The target was the DUF3848 domain-containing protein from Agathobacter rectalis, possibly as a single domain.

Target sequence: MDENVIEIKKQVRKVIELLEQRIILEPNRPILKTLYDRYMKAEEIISSNEDISKIMISGGCRAYLDAFSDYMNPLLGEMDKAEKMLSNLKK

Starting nanobody, numbered sequentially along the chain: QVQLQESGGGLVQAGGSLRLSCAASGNISNIRVYGWYRQAPGKEREFVAGIYRTTLLYADSVKGRFTISRDNAKNTVYLQMNSLKPEDTAVYYCAAFDGRTIDLYWGQGTQVTVSS

Here is the predicted structure of the unmutated complex.
Amino acid sequence: MDENVIEIKKQVRKVIELLEQRIILEPNRPILKTLYDRYMKAEEIISSNEDISKIMISGGCRAYLDAFSDYMNPLLGEMDKAEKMLSNLKK
Amino acid sequence: QVQLQESGGGLVQAGGSLRLSCAASGNISNIRVYGWYRQAPGKEREFVAGIYRTTLLYADSVKGRFTISRDNAKNTVYLQMNSLKPEDTAVYYCAAFDGRTIDLYWGQGTQVTVSS
């Protein structure tokens, strides 16, 4: 497995773990479940060695910020890292 | 399917203690996070405490008074409630997040009433 693919898999898993914790804190916020679904699908694509162009996490950080204004949220930091890693891999 | 059954609620005087239990059954092998919530009359259901693996999460209003714990052998999650106040009066619900269905499963609730 390409080292860059290993790193994005790690980053995607980190985001999933933060989302699970966040969902229990805020169970009535549907954007969190939407982001969770996107990241679970991304992990499946990577783990199945499928085409990474199928991964659909881009724009999630901005969609979150359009709904919330907590710039210092660690979840946003980790999502931003994952989106940047994916963008670099697709180039 | 996940079934959750709460127990341990009741009437207690302010300053007292109660321990709630949430027994989980069914297809629970993929459940990694459990939570306790409460709903006072006329209010929205609010988060109280959560347990994710070994990470413990608490609402600010209960930190230092409530403790969440888990017994994996019994598939049971506990909420130890100490130094209870009348404002803790509510129906307490257990919940579990299932990442495969991307949904929360809820128990039926147990009443806690704290008299002054």
């Amino acid at each position: 497995m390409d080292e860059n693919v290993i790193e994005i898999k790690k980053q995607v898993r980190k985001v999933i773990e933060l989302l699970e914790q966040r969902i229990i804190l805020e169970p009535n916020r549907p954007i969190l479940k939407t982001l969770y679904d996107r990241y679970m699908k991304a992990e499946e694509i990577i783990s199945s060695n499928e085409d990474i162009s199928k991964i659909m996490i881009s724009g999630g950080c901005r969609a979150y910020l359009d709904a919330f204004s907590d710039y210092m949220n660690p979840l946003l930091g980790e999502m931003d890292k994952a989106e940047k890693m994916l963008s670099n891999l697709k180039k | 399917q996940v079934q959750l059954q709460e127990s341990g609620g009741g009437l207690v005087q302010a300053g007292g203690s109660l321990r709630l239990s949430c027994a989980a059954s069914g297809n629970i092998s993929n459940i990694r996070v459990y939570g306790w919530y409460r709903q006072a009359p006329g209010k929205e259901r609010e988060f109280v405490a959560g347990i994710y693996r070994t990470t413990l999460l608490y609402a600010d209003s209960v930190k230092g008074r409530f403790t969440i714990s888990r017994d994996n052998a019994k598939n049971t999650v506990y909420l130890q409630m100490n130094s209870l106040k009348p404002e803790d009066t509510a129906v307490y619900y257990c919940a579990a997040f299932d990442g495969r269905t991307i949904d929360l499963y809820w128990g039926q609730g147990t009443q806690v009433t704290v008299s002054s």

All structures and statements about binding below came from computation, not from experimental measurement.

## Round 1: Gly99Arg

Gly99Arg, in the binder's CDR3, was predicted to improve binding greatly. The glycine had only grazed the target's Tyr36, whereas arginine hydrogen-bonded to it and lay against the target's Glu20, forming a salt bridge. The binder's Arg32 gave up its own bridge to Glu20, so the gain probably came from a long, charged side chain that could engage both target residues at once. This variant became the parent sequence.

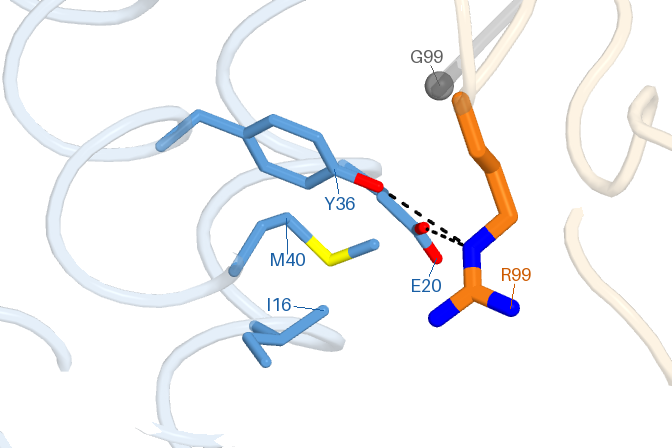
Gly99Arg beside the target's Ile16, Glu20, Tyr36 and Met40, with the old side chain in gray, the new one in orange and target residues in blue. Throughout, dashed lines are the polar contacts of just the one model drawn; the text counts only contacts that most of the models share.

## Round 2: Tyr52Asn

The CDR2 replacement Tyr52Asn ranked lower than the parent sequence. Tyrosine had covered the target's helical residues Glu17, Glu20 and Gln21 and hydrogen-bonded to Glu20, while asparagine kept only a faint contact with Glu17. Although also able to form hydrogen bonds, it apparently lacked the reach and breadth of the ring. Tyr52 was retained.

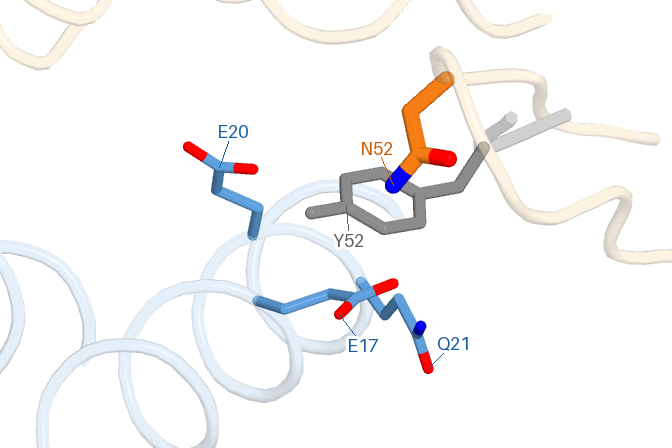
Tyr52Asn with the target's Glu17, Glu20 and Gln21.

## Round 3: Phe97Ser

With Phe97Ser in CDR3, predicted affinity was far lower. The phenylalanine had rested against the target's Glu20, Ile23 and Tyr36. The variant could not be placed reliably on the target, so its contacts were unknown, but a small polar side chain would plausibly have left this largely hydrophobic site unfilled. The replacement was rejected.

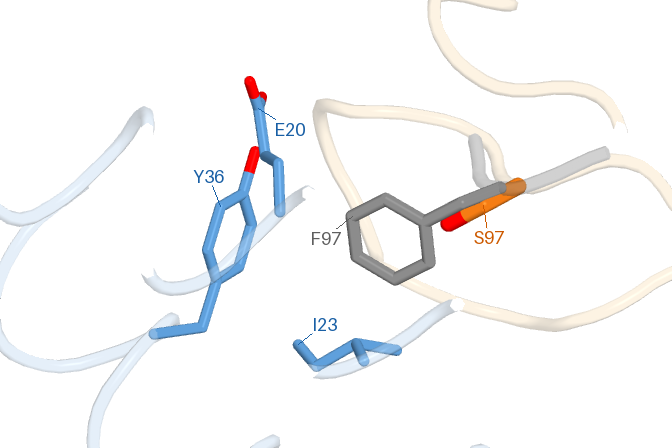
Phe97Ser with the target's Glu20, Ile23 and Tyr36.

## Round 4: Tyr52Glu/Phe97Pro/Leu104Tyr

Tyr52Glu/Phe97Pro/Leu104Tyr was expected to hurt binding severely, and no dependable model of the complex emerged. The replacements removed the binder's rings at 52 and 97 and altered the CDR3 leucine that had touched the target's Pro27. Glutamate at 52 might also have been repelled by the target's Glu17 and Glu20. The effects could not be separated, and none of the replacements was kept.

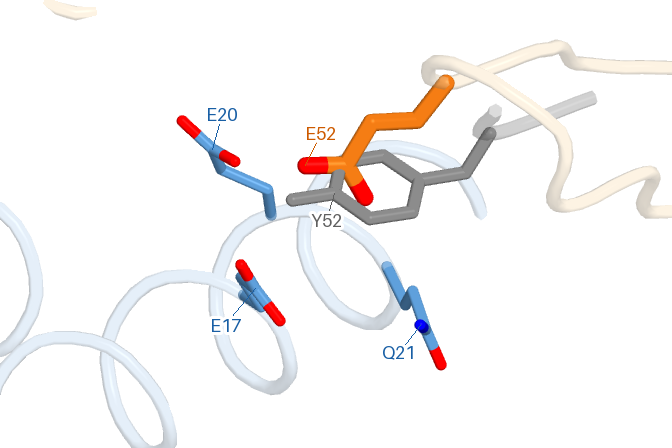
Tyr52Glu with the target's Glu17, Glu20 and Gln21.

## Round 5: Gly35Ser/Thr55Ile/Arg99Gln

The combination Gly35Ser/Thr55Ile/Arg99Gln ranked far below the parent sequence, and its position on the target was uncertain. Gly35 in CDR1 had made no consistent contact, and Thr55 in CDR2 had only brushed the target's Gln21. Neutral glutamine could not reproduce the salt bridge from Arg99 to the target's Glu20, which made it a likely contributor, though it was not tested alone. The parent sequence stood.

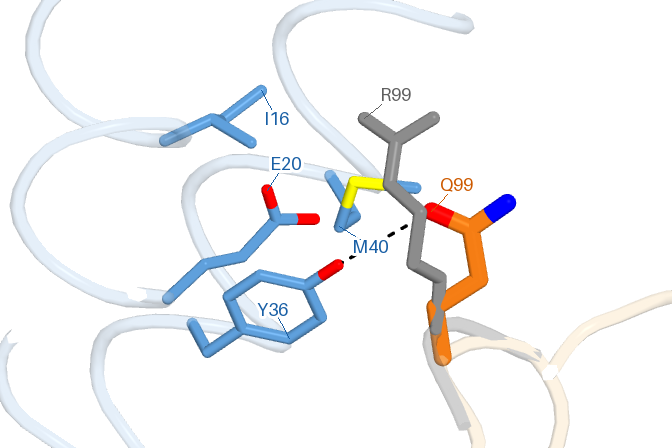
Arg99Gln with the target's Ile16, Glu20, Tyr36 and Met40.

## Round 6: Val33Ile/Phe97Tyr/Ile102Pro

Val33Ile/Phe97Tyr/Ile102Pro was predicted to impair binding sharply. Val33 in CDR1 had met the target's Glu20 and Ile24, Phe97 had met Glu20, Ile23 and Tyr36, and Ile102 in CDR3 had lain along Lys33, Tyr36 and Asp37. Added bulk at 33 or 97 could have crowded the interface, or proline could have reshaped the loop. With no trustworthy arrangement to inspect, the cause remained open, and the variant was discarded.

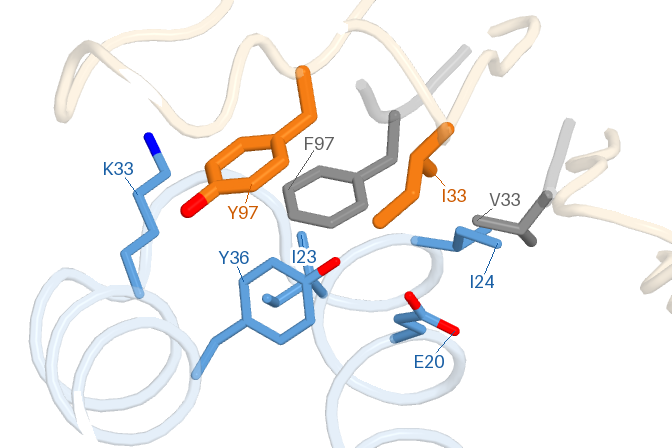
Phe97Tyr and Val33Ile with the target's Glu20, Ile23, Ile24, Lys33 and Tyr36.

## Round 7: Leu57Met

Leu57Met, in CDR2, was expected to help binding. Leucine had contacted the target's Ile24 and Leu25, while methionine contacted Gln21 and Leu25. The contacts shifted more than they grew and did not clearly explain the gain, although a flexible, unbranched side chain may have fitted the helix surface more easily. Met57 entered the parent sequence.

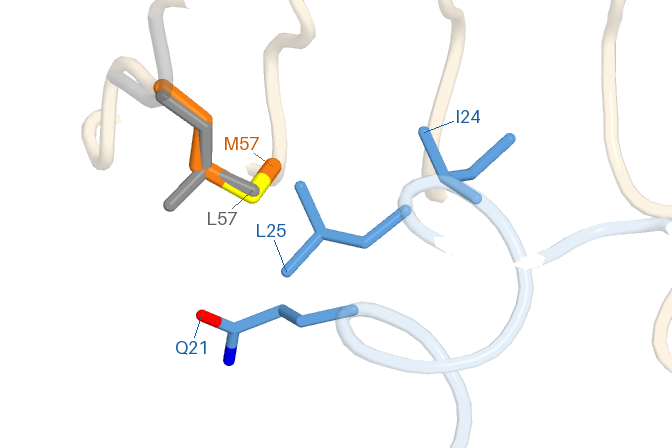
Leu57Met with the target's Gln21, Ile24 and Leu25.

## Round 8: Thr55Ile/Arg100Ser/Asp103Arg

Predicted affinity was lower for Thr55Ile/Arg100Ser/Asp103Arg. Isoleucine at 55 skimmed the target's Gln21 much as threonine had, and CDR3 position 100 made no lasting contact in either form. The visible difference was at 103, also in CDR3, where arginine lost the aspartate's salt bridge to the target's Lys33. This charge reversal was a plausible cause, though not an isolated one. The set was dropped.

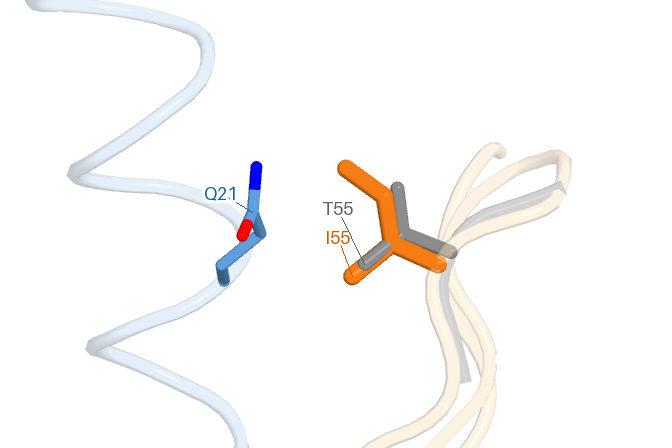
Thr55Ile with the target's Gln21.

## Round 9: Thr55Asn/Thr101Asp/Leu104Phe

Thr55Asn/Thr101Asp/Leu104Phe ranked higher than the parent sequence. Asparagine turned a marginal contact with the target's Gln21 into a hydrogen bond, while CDR3 position 101 stayed uninvolved. Where Leu104 had reached only the target's Pro27, phenylalanine also met Ile23, Ile24 and Lys33, and the binder's Met57 lost touch with Leu25. The amide pairing and the broader hydrophobic contact could each have contributed. All three replacements were carried forward.

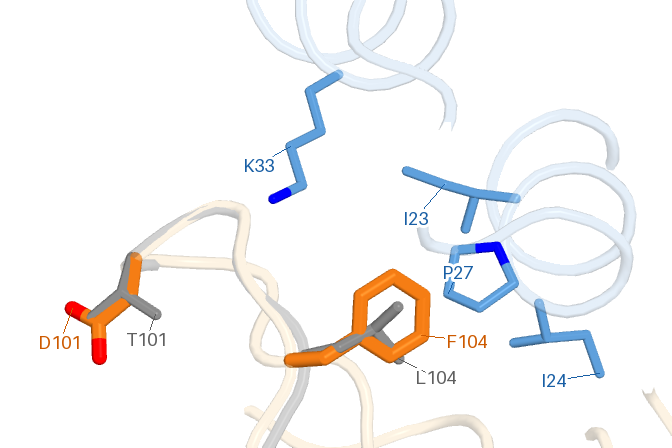
Leu104Phe and Thr101Asp with the target's Ile23, Ile24, Pro27 and Lys33.

## Round 10: Phe104Tyr

Phe104Tyr was predicted to impair binding substantially. Tyrosine kept the contacts with the target's Ile23, Pro27 and Lys33 and added a hydrogen bond to the Ile23 backbone, but it no longer met Ile24. Accommodating the hydroxyl may have displaced the ring or buried a polar group at a cost that the new bond did not repay. Phe104 remained.

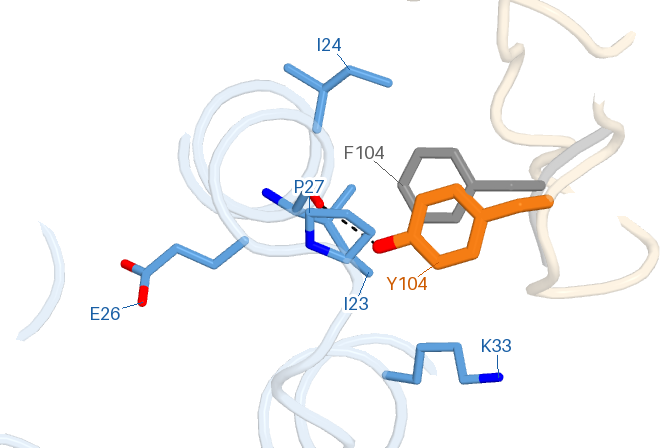
Phe104Tyr with the target's Ile23, Ile24, Glu26, Pro27 and Lys33.

## Round 11: Asp103Tyr

The Asp103Tyr variant had lower predicted affinity. Its tyrosine found no stable partner, and the salt bridge to the target's Lys33 disappeared. The binder's Arg99 also moved its nonpolar contact from the target's Glu20 to Tyr36. As a single replacement, this supported the value of a negative charge opposite the lysine, and aspartate was kept.

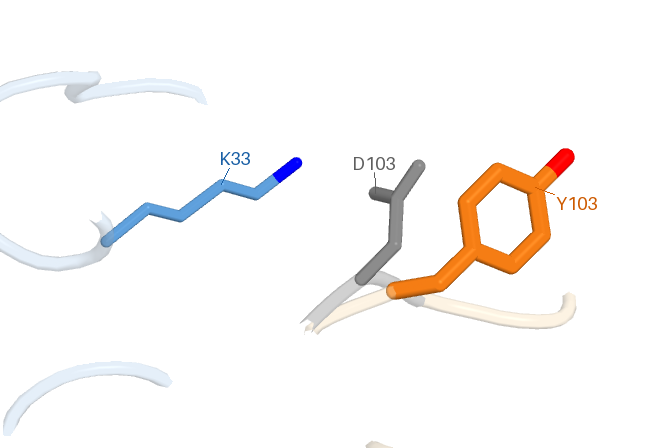
Asp103Tyr with the target's Lys33.

## Round 12: Arg53Tyr

Arg53Tyr, in CDR2, ranked about level with the parent sequence. Arginine had formed a salt bridge with the target's Glu17, and tyrosine offered no steady contact in its place. That ion pair therefore seemed to contribute little, perhaps because water competed well for both charges. The parent sequence was unchanged.

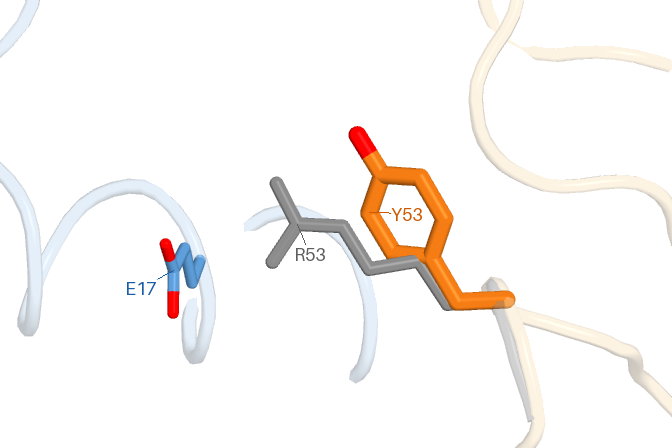
Arg53Tyr with the target's Glu17.

## Round 13: Phe97Leu

Phe97Leu was expected to hurt binding considerably. Leucine still touched the target's Glu20 and Tyr36 but missed Ile23, and the binder's Arg99 lost its hydrogen bond to Tyr36. Hydrophobic character alone thus appeared insufficient. The larger, flat ring probably both filled the site and helped position the nearby arginine. The replacement was not adopted.

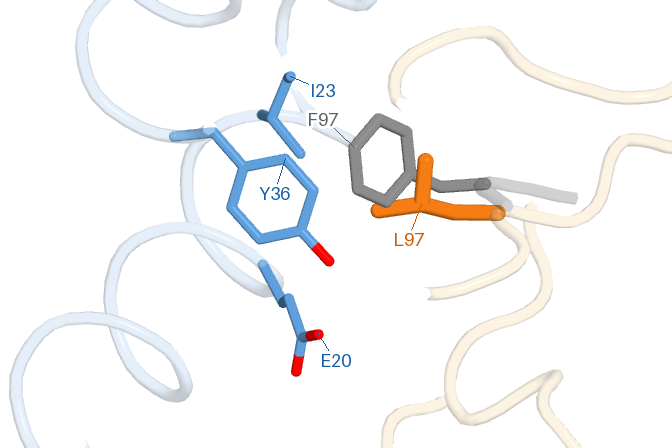
Phe97Leu with the target's Glu20, Ile23 and Tyr36.

## Round 14: Val33Thr/Tyr52Gly/Asp103Ala

Val33Thr/Tyr52Gly/Asp103Ala ranked below the parent sequence. Threonine preserved valine's contact with the target's Ile24, but glycine lost the tyrosine's hold on Glu17, Glu20 and Gln21, and alanine lost the bridge to Lys33. The binder's Asn55 still touched the target's Gln21 without hydrogen-bonding, and Met57 regained Leu25. The decline agreed with the single replacements at 52 and 103, though it could not be apportioned. The variant was set aside.

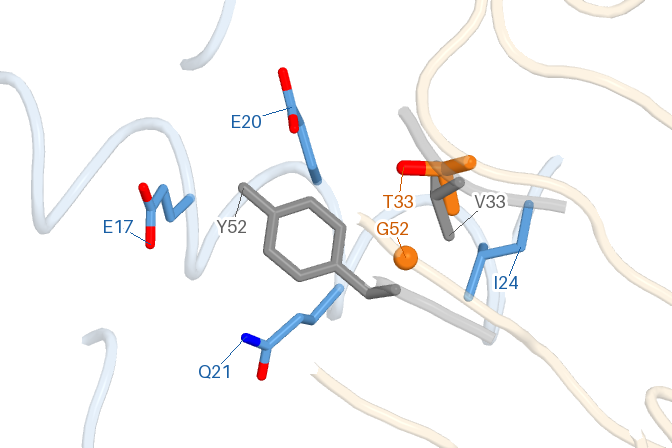
Tyr52Gly and Val33Thr with the target's Glu17, Glu20, Gln21 and Ile24.

## Round 15: Asp103Trp

For Asp103Trp, predicted affinity was much lower. Like tyrosine, tryptophan gave up the salt bridge to the target's Lys33 and gained no persistent contact. The binder's Arg32 settled against the target's Glu20 while Arg99 lost its nonpolar contact there. The bulky indole may have disturbed CDR3, but the contacts did not fully explain why it fared worse than tyrosine. Asp103 again stayed.

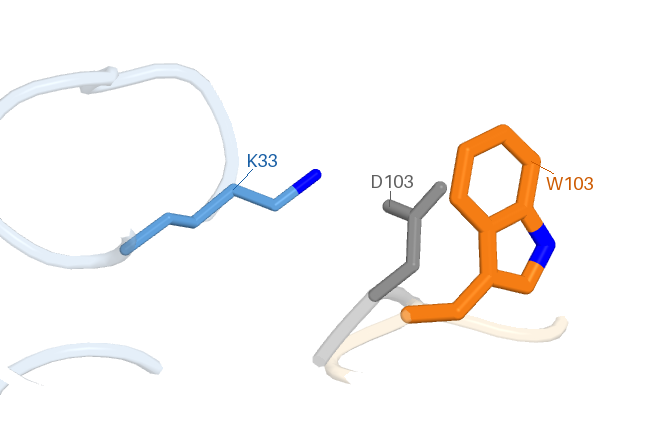
Asp103Trp with the target's Lys33.

## Round 16: Arg32Gln/Arg53Ser/Arg99Tyr

Arg32Gln/Arg53Ser/Arg99Tyr was predicted to impair binding markedly. CDR1 position 32 lost a slight contact with the target's Glu20, and Ser53 traded the Glu17 salt bridge for a hydrogen bond to Glu20. Tyr99 leaned against the target's Tyr36 and Met40, without the arginine's salt bridge or hydrogen bond.

The binder's Tyr52 also shifted toward the target's Gln21 and Ile24, losing Glu17 and its bond to Glu20, while Asn55 lost its bond to Gln21 and Met57 regained Leu25. Removing so much positive charge opposite an acidic surface probably contributed, but no single replacement could be blamed. None was kept.

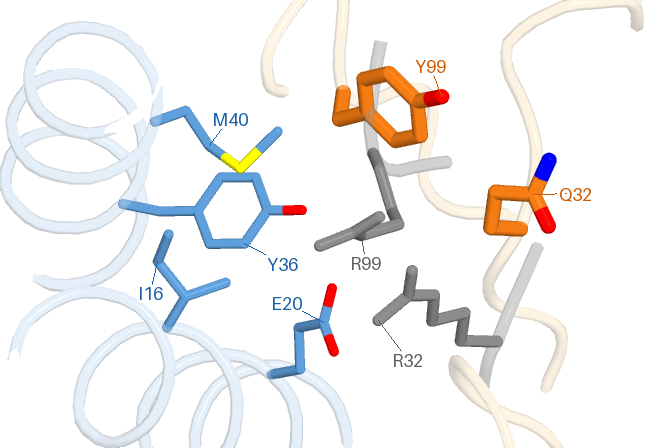
Arg99Tyr and Arg32Gln with the target's Ile16, Glu20, Tyr36 and Met40.

## Round 17: Phe104Val

Phe104Val was expected to hurt binding. Valine reached only the target's Pro27, leaving Ile23, Ile24 and Lys33. The binder's Met57 and framework residues Tyr37 and Phe47 also lost side-chain contact with the target's Ile24, although Met57 and Tyr37 made new contacts with Leu25. The larger ring seemed to help seat this whole hydrophobic cluster, and it was retained.

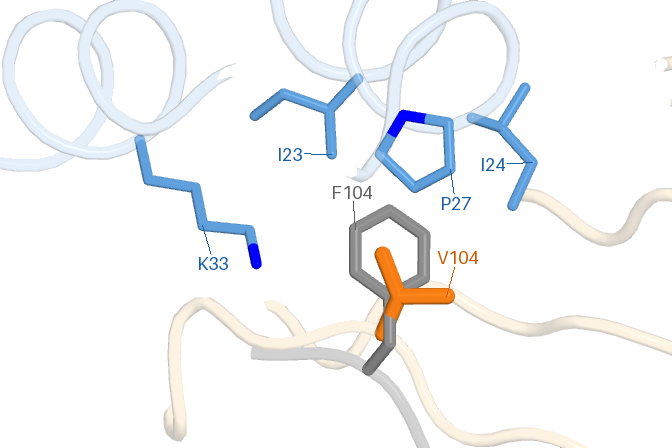
Phe104Val with the target's Ile23, Ile24, Pro27 and Lys33.

## Round 18: Tyr34Leu/Gly50Trp/Arg53His

The variant Tyr34Leu/Gly50Trp/Arg53His ranked far lower than the parent sequence. Tyr34 in CDR1 and Gly50 in CDR2 had both lightly touched the target's Ile24. Leucine withdrew from it, tryptophan pressed against it, and histidine lost the bridge to Glu17. The binder's Tyr37 lost its side-chain contact with Ile24, and Tyr52 and Asn55 lost interactions with the target's Gln21. Crowding by tryptophan was a reasonable but untested explanation, and the set was rejected.

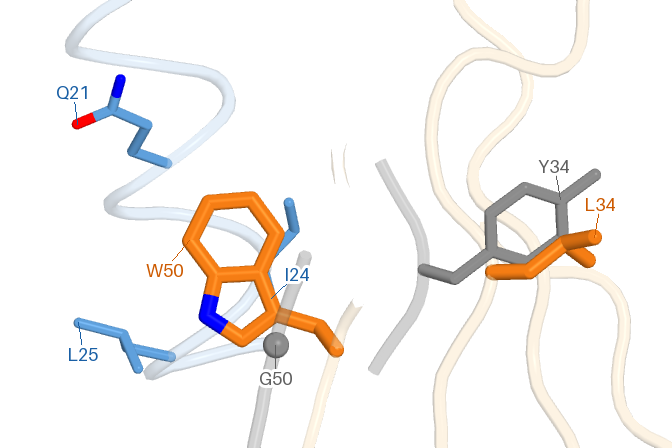
Gly50Trp and Tyr34Leu with the target's Gln21, Ile24 and Leu25.

## The resulting design

The best design overall came from round 9 and carried Thr55Asn/Leu57Met/Gly99Arg/Thr101Asp/Leu104Phe. It ranked far higher than the starting nanobody, and its interface was modelled with confidence.

Final sequence: QVQLQESGGGLVQAGGSLRLSCAASGNISNIRVYGWYRQAPGKEREFVAGIYRTNLMYADSVKGRFTISRDNAKNTVYLQMNSLKPEDTAVYYCAAFDRRDIDFYWGQGTQVTVSS

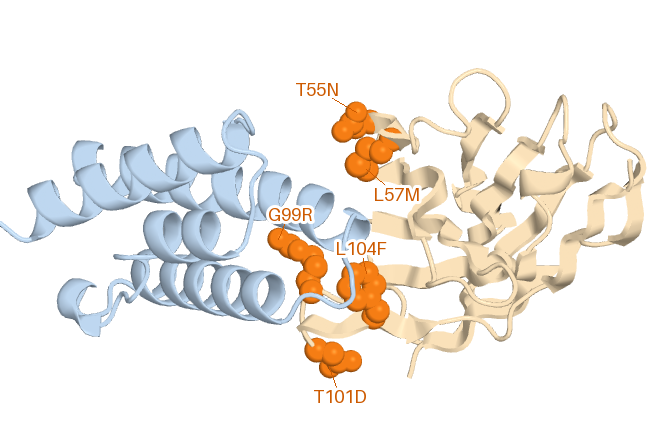
The final complex, with the target in pale blue, the binder in pale orange and side chains that differ from the start as orange spheres.

## What the predictions favored

The predictions favored a binder that covered the hydrophobic surface formed by the target's Ile23, Ile24, Leu25 and Tyr36 and the loop residue Pro27. Phenylalanine was preferred at binder positions 97 and 104, where smaller side chains ranked lower, as did an added hydroxyl at 104. The binder's Val33, Tyr37, Phe47, Ile102 and Trp106 completed the modelled surface, though none was varied alone.

Around this core, the predictions favored arginine at binder position 99 for the target's Glu20 and Tyr36, and aspartate at 103 for its Lys33. In CDR2 they favored tyrosine at 52 across the target's Glu17, Glu20 and Gln21, and methionine over leucine at 57. Asn55 supplied a hydrogen bond to Gln21, but its benefit was never isolated, nor was that of Asp101. The salt bridge from Arg53 appeared dispensable.

The changes to avoid were shrinking the rings at 52, 97 or 104, removing the charges at 99 or 103, and, less certainly, adding bulk at 50 or proline within CDR3. A new hydrogen bond did not assure higher predicted affinity when it came at the expense of hydrophobic fit.